Q: The target is an Exo_endo_phos domain-containing protein from Sesamum latifolium, possibly just one domain of it.

Target sequence: MGINGELDASRRRLVWEKLMLLSNQFDAPWLCAGDYNEVLFQHVKTGGDRPQWQMEDFRRTLEQCDLCDLGYSGSKYTWCNRRQGPHTVSARLDRACGNSRWVSYFPNSIVSTLPTPYSDHSILIVQWELTARSL

Starting 70-residue minibinder: MKLLGLESDDDLSIIRIRQKNVPIPIVVLTDRLEPIGDNEFDFISEKMKVRIIYDESKNKATLIPQRLPQ

Predicted starting complex, target first:
Amino acid sequence: MGINGELDASRRRLVWEKLMLLSNQFDAPWLCAGDYNEVLFQHVKTGGDRPQWQMEDFRRTLEQCDLCDLGYSGSKYTWCNRRQGPHTVSARLDRACGNSRWVSYFPNSIVSTLPTPYSDHSILIVQWELTARSL
Amino acid sequence: MKLLGLESDDDLSIIRIRQKNVPIPIVVLTDRLEPIGDNEFDFISEKMKVRIIYDESKNKATLIPQRLPQ
């Protein structure tokens, strides 16, 4: 863990604080999607161990926001560092989370992840209500 | 589409849409967004470019990262 890791952790903490403020302002179902820049658990990252306190902070933030991860289909990992061999690191950094009211409003939300050659991050697709023809 | 509003800062954007007669916030963890069409948003930063496509007829949002490798 170097100096860059400390700056990265500080920025994530600021984002977590913003999400908690927003959760107190919203009185509605809501969705939060994109690059969280952190993993929820070590098992969705390859390579060396992630500091436990940072993953715990992320989980605690989601809990305080009443946000739950909506899951995924497709690629488990959403990011890869483009190294070769044993230096390859992959992680699930991109996800969609909804609050309990979102889950009640859209109980069949589907989140899909697709790799793309144009980025080290994957495409994230969220579909929250399917048409009858889609079944 | 009933895009009701867009608010952005350096870390996230809030897109508000109408669903089931309720204004619903969709928070996107990205730099500032700029609308580029009826249901498309681009944002551009020095490090990452993402296109967001909202398909109202399918209740679907697609976040497409467009960061060129160096």

Where do they meet?

A: Binder residues 25–27 pair with the target strand around L31–A33, and 59–63 with the strand around L124–W128. A binder loop at 9–12 lies against the target helix carrying K18 and L22. All structures and binding changes here are computed, with no measurement to confirm them.

Q: Binder N59 hydrogen-bonds to the backbone of target W128 and E129, and R67 forms a salt bridge with target D120. N59K+R67E would impair recognition. True?

A: True, recognition is predicted to suffer. Neither new residue keeps a steady contact, and binder I17 and Y54 leave target W128. Disturbed strand pairing or the charge reversal could be responsible.

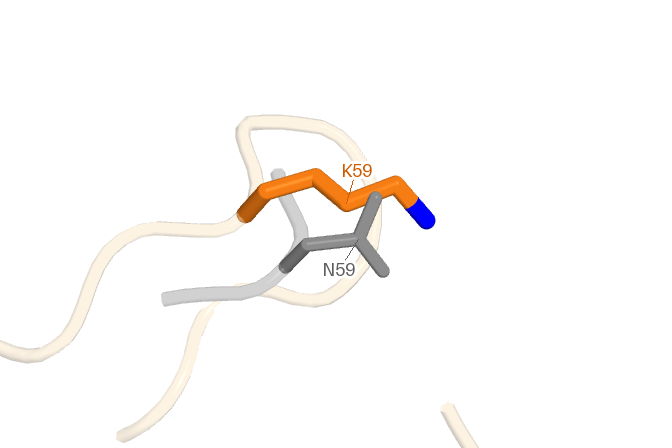
N59K, with no target residue near enough to draw; close-ups show old side chains gray, new ones orange and target residues blue. These views use one predicted model apiece and draw its polar contacts as dashes; a bond that most other predictions lack is treated as absent in the text.

Q: Binder L29 rests on target C32 and G34–Y36, with a backbone bond to A33, while I64 touches target I123. Does L29Y+I64S bind better or worse than the parent sequence?

A: Worse, by prediction. Y29 touches only target V15, and S64 hardly reaches I123. Tyrosine's hydroxyl may suit leucine's site poorly, though serine also gives up packing.

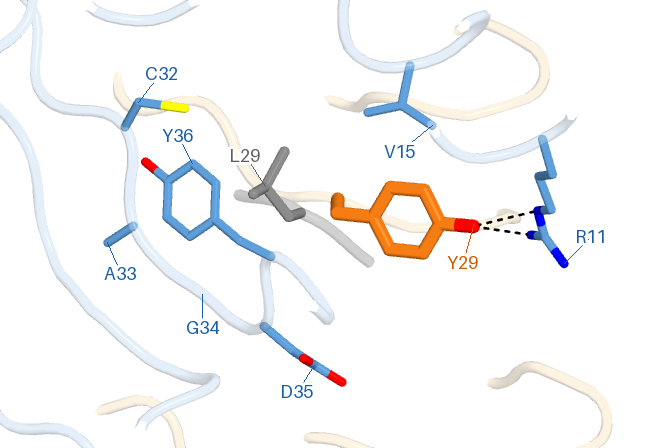
L29Y with target V15 and C32–Y36.

Q: Binder Q19 lies against target F106, and N59 bonds to target W128 and E129. Is Q19I+N59L bad news for binding?

A: Yes, very bad in the model. No reliable bound arrangement emerges, so contacts cannot explain it. Both substitutions remove side chains able to hydrogen-bond, which may matter.

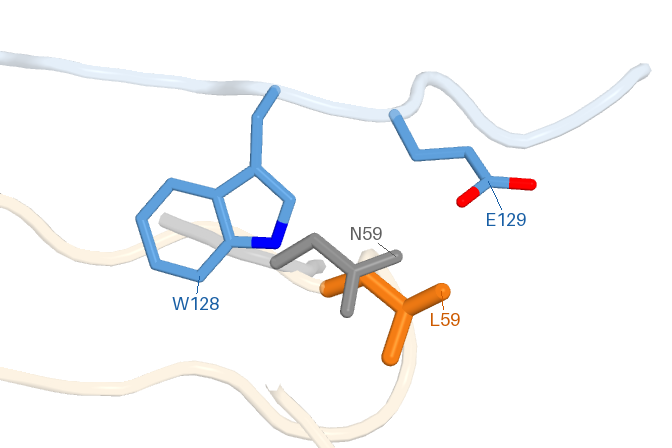
N59L laid onto the parent's pose, with target W128 and E129.

Q: Binder I17 touches target W128, and L29 covers target C32–Y36. I17V+L29N would impair recognition. True?

A: True, weaker binding is expected. The binder shifts, V17 pairs with target L31, and N29 has no lasting contact. Asparagine is probably too polar to replace leucine here.

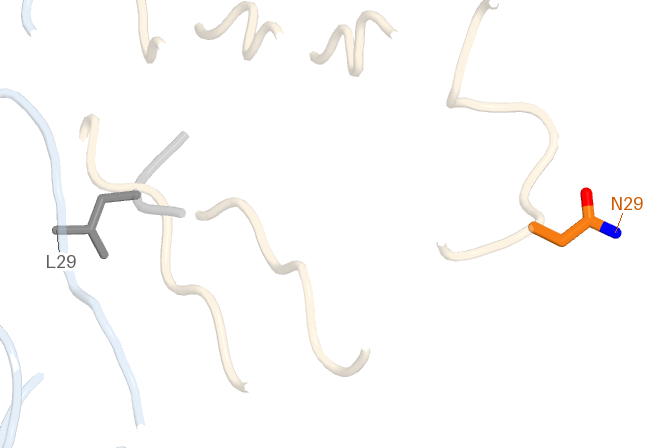
L29N, with no target residue near enough to draw.

Q: Besides L29 on that patch, binder L63 pairs with and leans on target L124. Better or worse with L29K+L63V?

A: Far worse, the prediction says. The binder moves: K29 bonds to the backbone of target A33 and D35, but V63 only grazes target I123. The new bonds apparently cannot offset the lost nonpolar packing.

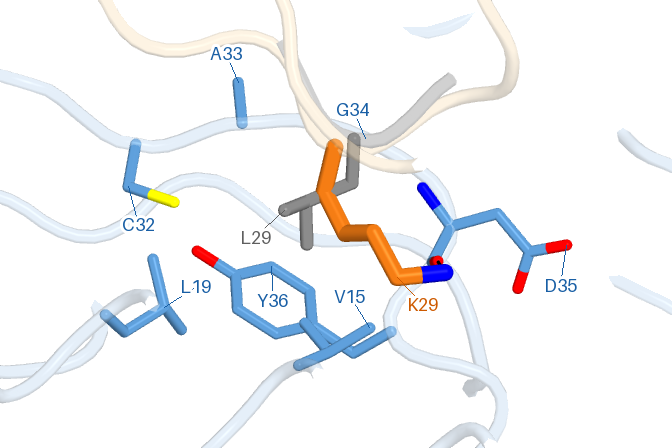
L29K with target V15 and C32–Y36.

Q: Binder K20 touches target Y105 and forms a salt bridge with E129, while R67 bridges to target D120. Is K20N+R67K bad news?

A: No, a large gain is predicted, and this becomes the parent sequence. N20 brushes target Y105 and L130. K67 packs and backbone-bonds with target Y118, despite the like charge of nearby R82, and binder Q19 gains target L130. The new contacts may outweigh both salt bridges, but neither substitution can be credited alone.

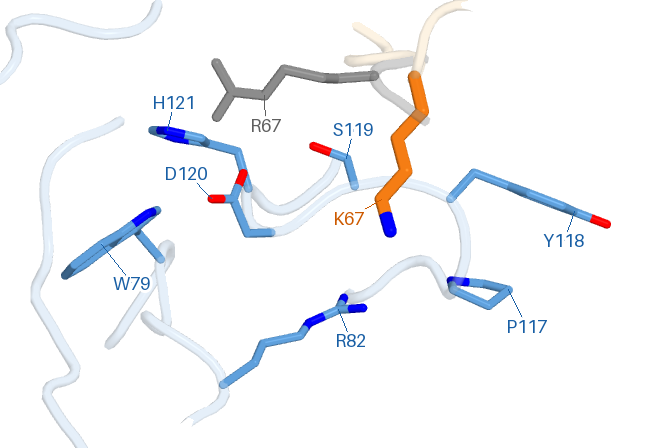
R67K with target R82 and P117–H121.

Q: Binder Q19 now touches target F106 and L130 and hydrogen-bonds to W128; L29 still covers target C32–Y36. Q19Y+L29R would impair recognition. True?

A: True, and severely in the model. Y19 bonds to target E129 instead and touches Y105 and F106. R29 touches target V15 and bonds to Y36's backbone, but sits near R11. Repulsion and lost leucine packing plausibly contribute.

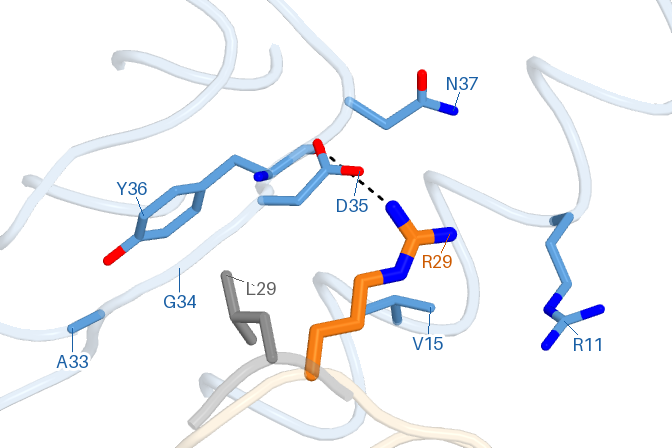
L29R with target R11, V15 and A33–N37.

Q: Binder L12 touches target K18 and L22, and K60 lies on target I125 and Q127. Better or worse with L12I+K60R?

A: Neither; predicted binding is about equal, so the parent stays. I12 retains target L22 and R60 retains both partners, as suits such conservative changes.

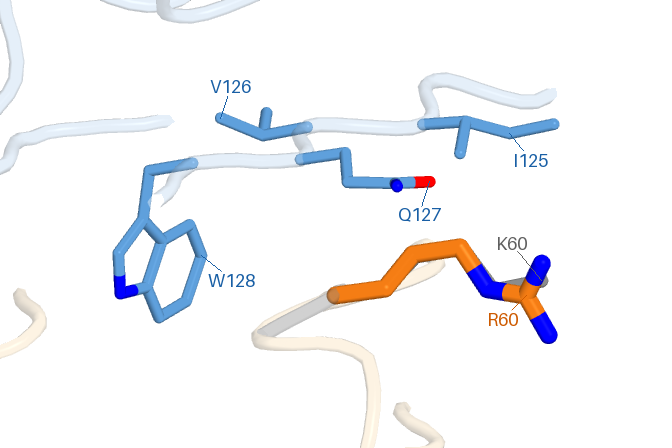
K60R with target I125–W128.

Q: Binder V50 has no steady target contact, and I64 touches target I123. Is V50L+I64T bad news?

A: Neither good nor bad, by prediction. L50 stays off the interface, while T64 rests on target I125. Threonine, branched like isoleucine, seems adequate on this strand.

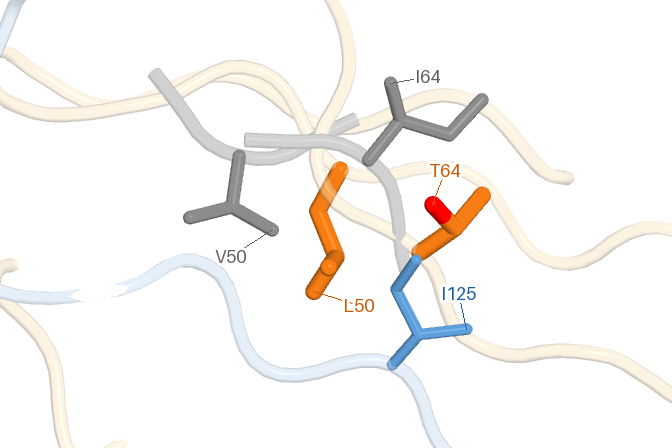
I64T+V50L with target I125.

Q: Binder V27 packs against target F26, W30 and C32 and pairs with L31 and A33; I64 touches target I123. V27W+I64W would impair recognition. True?

A: True, a large loss is predicted. W27 keeps the backbone bonds but loses target C32, and W64 still touches I123. Binder I14 and Q19 lose contacts, suggesting that one or both rings are too bulky.

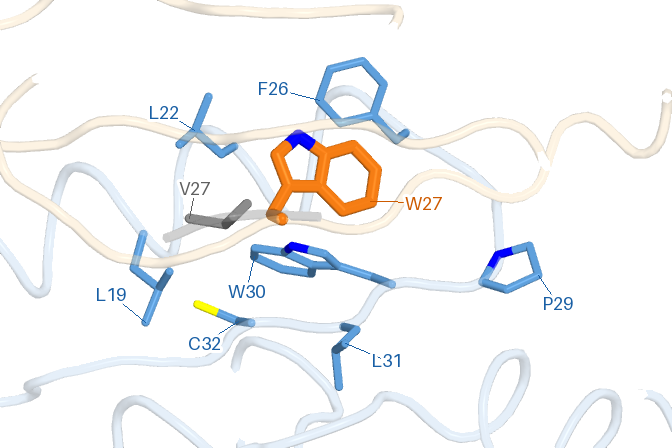
V27W with target L22, F26 and P29–C32.

Q: Binder I24 sits against target W102 and F106, and I26 against target W128. Better or worse with I24L+I26R?

A: Far worse in the model, which finds no dependable placement. Burying arginine among aromatic residues is a plausible cause, although the change at 24 may contribute.

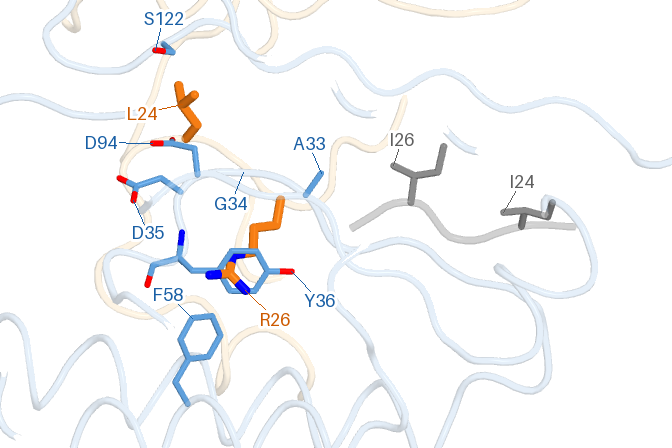
I26R+I24L laid onto the parent's pose, with target A33–Y36, F58, D94 and S122.

Q: Binder P23 scarcely touches target A28, and P65 lies on target S119 and H121–I123. Is P23F+P65L bad news?

A: No, binding is predicted to improve, making this the new parent sequence. F23 only skims target A28 and P29, while L65 packs on target A33 and L124 and backbone-bonds to L124. Leucine has the backbone NH that proline lacks, which may aid strand pairing, though the substitutions are not separated.

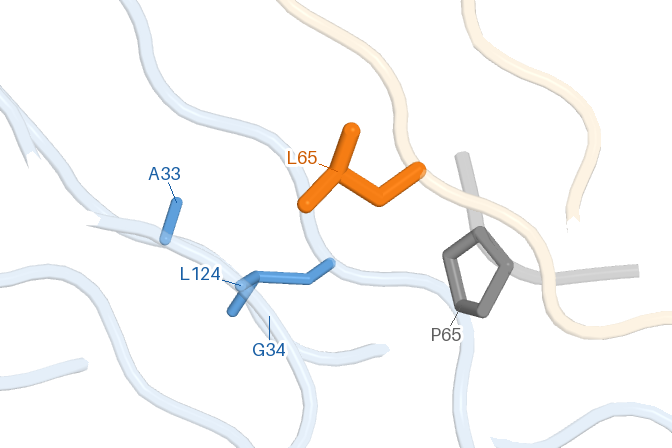
P65L with target A33, G34 and L124.

Q: Binder P25 touches target F26, A28 and W30 and pairs with L31; V27 packs on target F26, W30 and C32. P25E+V27I would impair recognition. True?

A: Not true; predicted recognition holds steady and the parent stays. E25 adds a backbone bond to target P29 but loses A28, and I27 also reaches target L19. Both retain their strand pairing, which may be what counts.

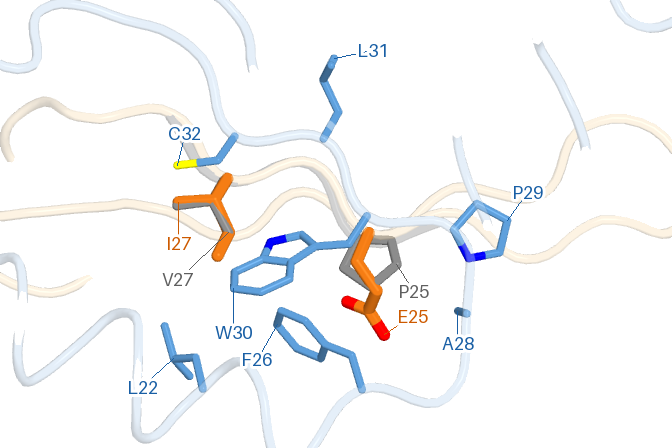
V27I+P25E with target L22, F26 and A28–C32.

Q: Binder D9 forms a salt bridge with target K18, and L29 covers target C32–Y36. Better or worse with D9T+L29F?

A: Neither; the computed result is about level. T9 hardly meets K18, but binder D10 takes over the bridge. F29 covers leucine's patch plus target V15, suggesting that a fully nonpolar ring fits.

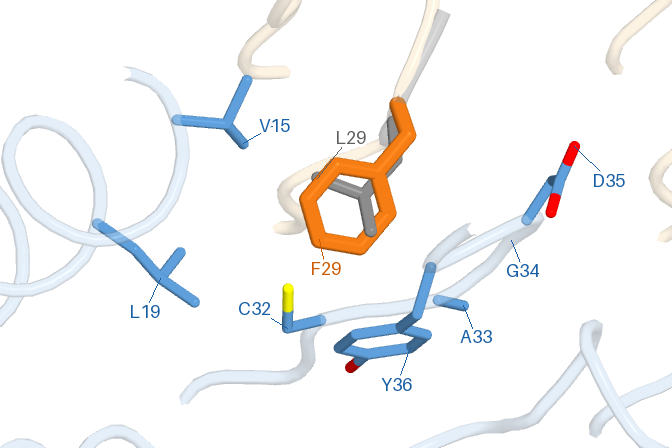
L29F with target V15, L19 and C32–Y36.

Q: Binder P25 pairs with target L31, and K67 now touches target H121 and bridges to D35. Is P25E+K67E bad news?

A: Neither good nor bad, in the model. E25 again bonds to target P29 and L31. E67 sits near the like charge of D35 but keeps H121 and hydrogen-bonds to target S119, so the salt bridge looks dispensable.

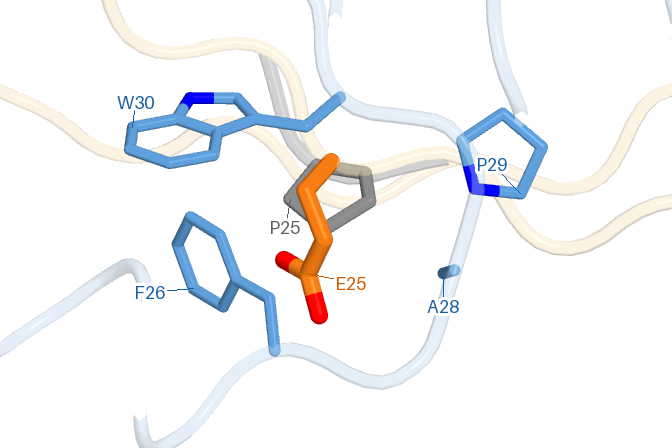
P25E with target F26 and A28–W30.

Q: Binder Q66 touches target I123, and P69 grazes target Y118. Q66M+P69Y would impair recognition. True?

A: Not true; predicted recognition is about unchanged. M66 keeps I123, and Y69 just brushes target S119 and D120. These peripheral positions seem tolerant.

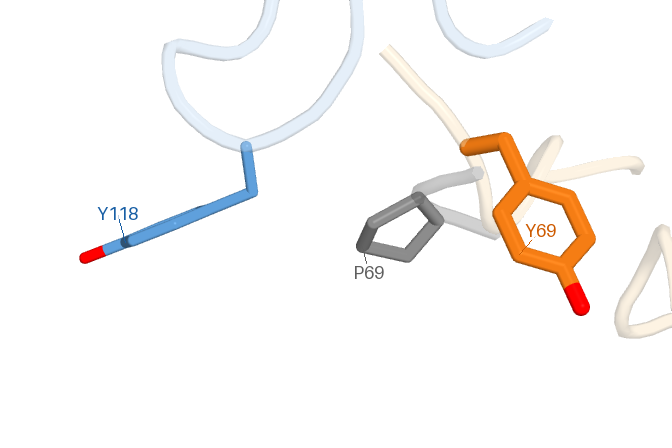
P69Y with target Y118.

Q: Which design comes out best overall?

A: The one carrying K20N+P23F+P65L+R67K, predicted to bind far better than the start, with a confidently modelled interface.

Its sequence: MKLLGLESDDDLSIIRIRQNNVFIPIVVLTDRLEPIGDNEFDFISEKMKVRIIYDESKNKATLILQKLPQ

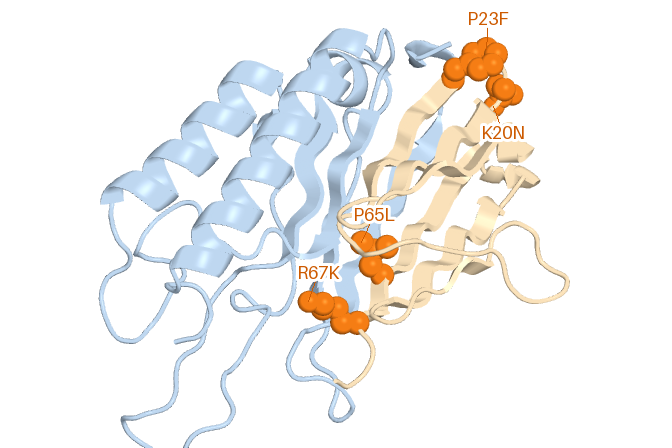
The final complex, target pale blue and binder pale orange, with side chains that differ from the start as orange spheres.

Q: What does this target want from a binder?

A: The predictions favor two paired strands lined with medium-sized nonpolar side chains. Binder 25 and 27 pair with target L31 and A33. Binder 59, 61, 63 and 65 pair with target L130, W128, V126 and L124, two residues along from the starting register.

They favor isoleucines at binder 24 and 26 against the target's aromatics, valine or isoleucine at 27, leucine or phenylalanine at 29, and leucine at 63 and 65. Polar Q19 and N59 look worth keeping, as does N20 together with K67, while individual salt bridges appear replaceable.

They disfavor polar or charged residues at 29, arginine at 26, and tryptophan at 27 and 64. Every substitution comes paired with another, so these single-position preferences remain inferences.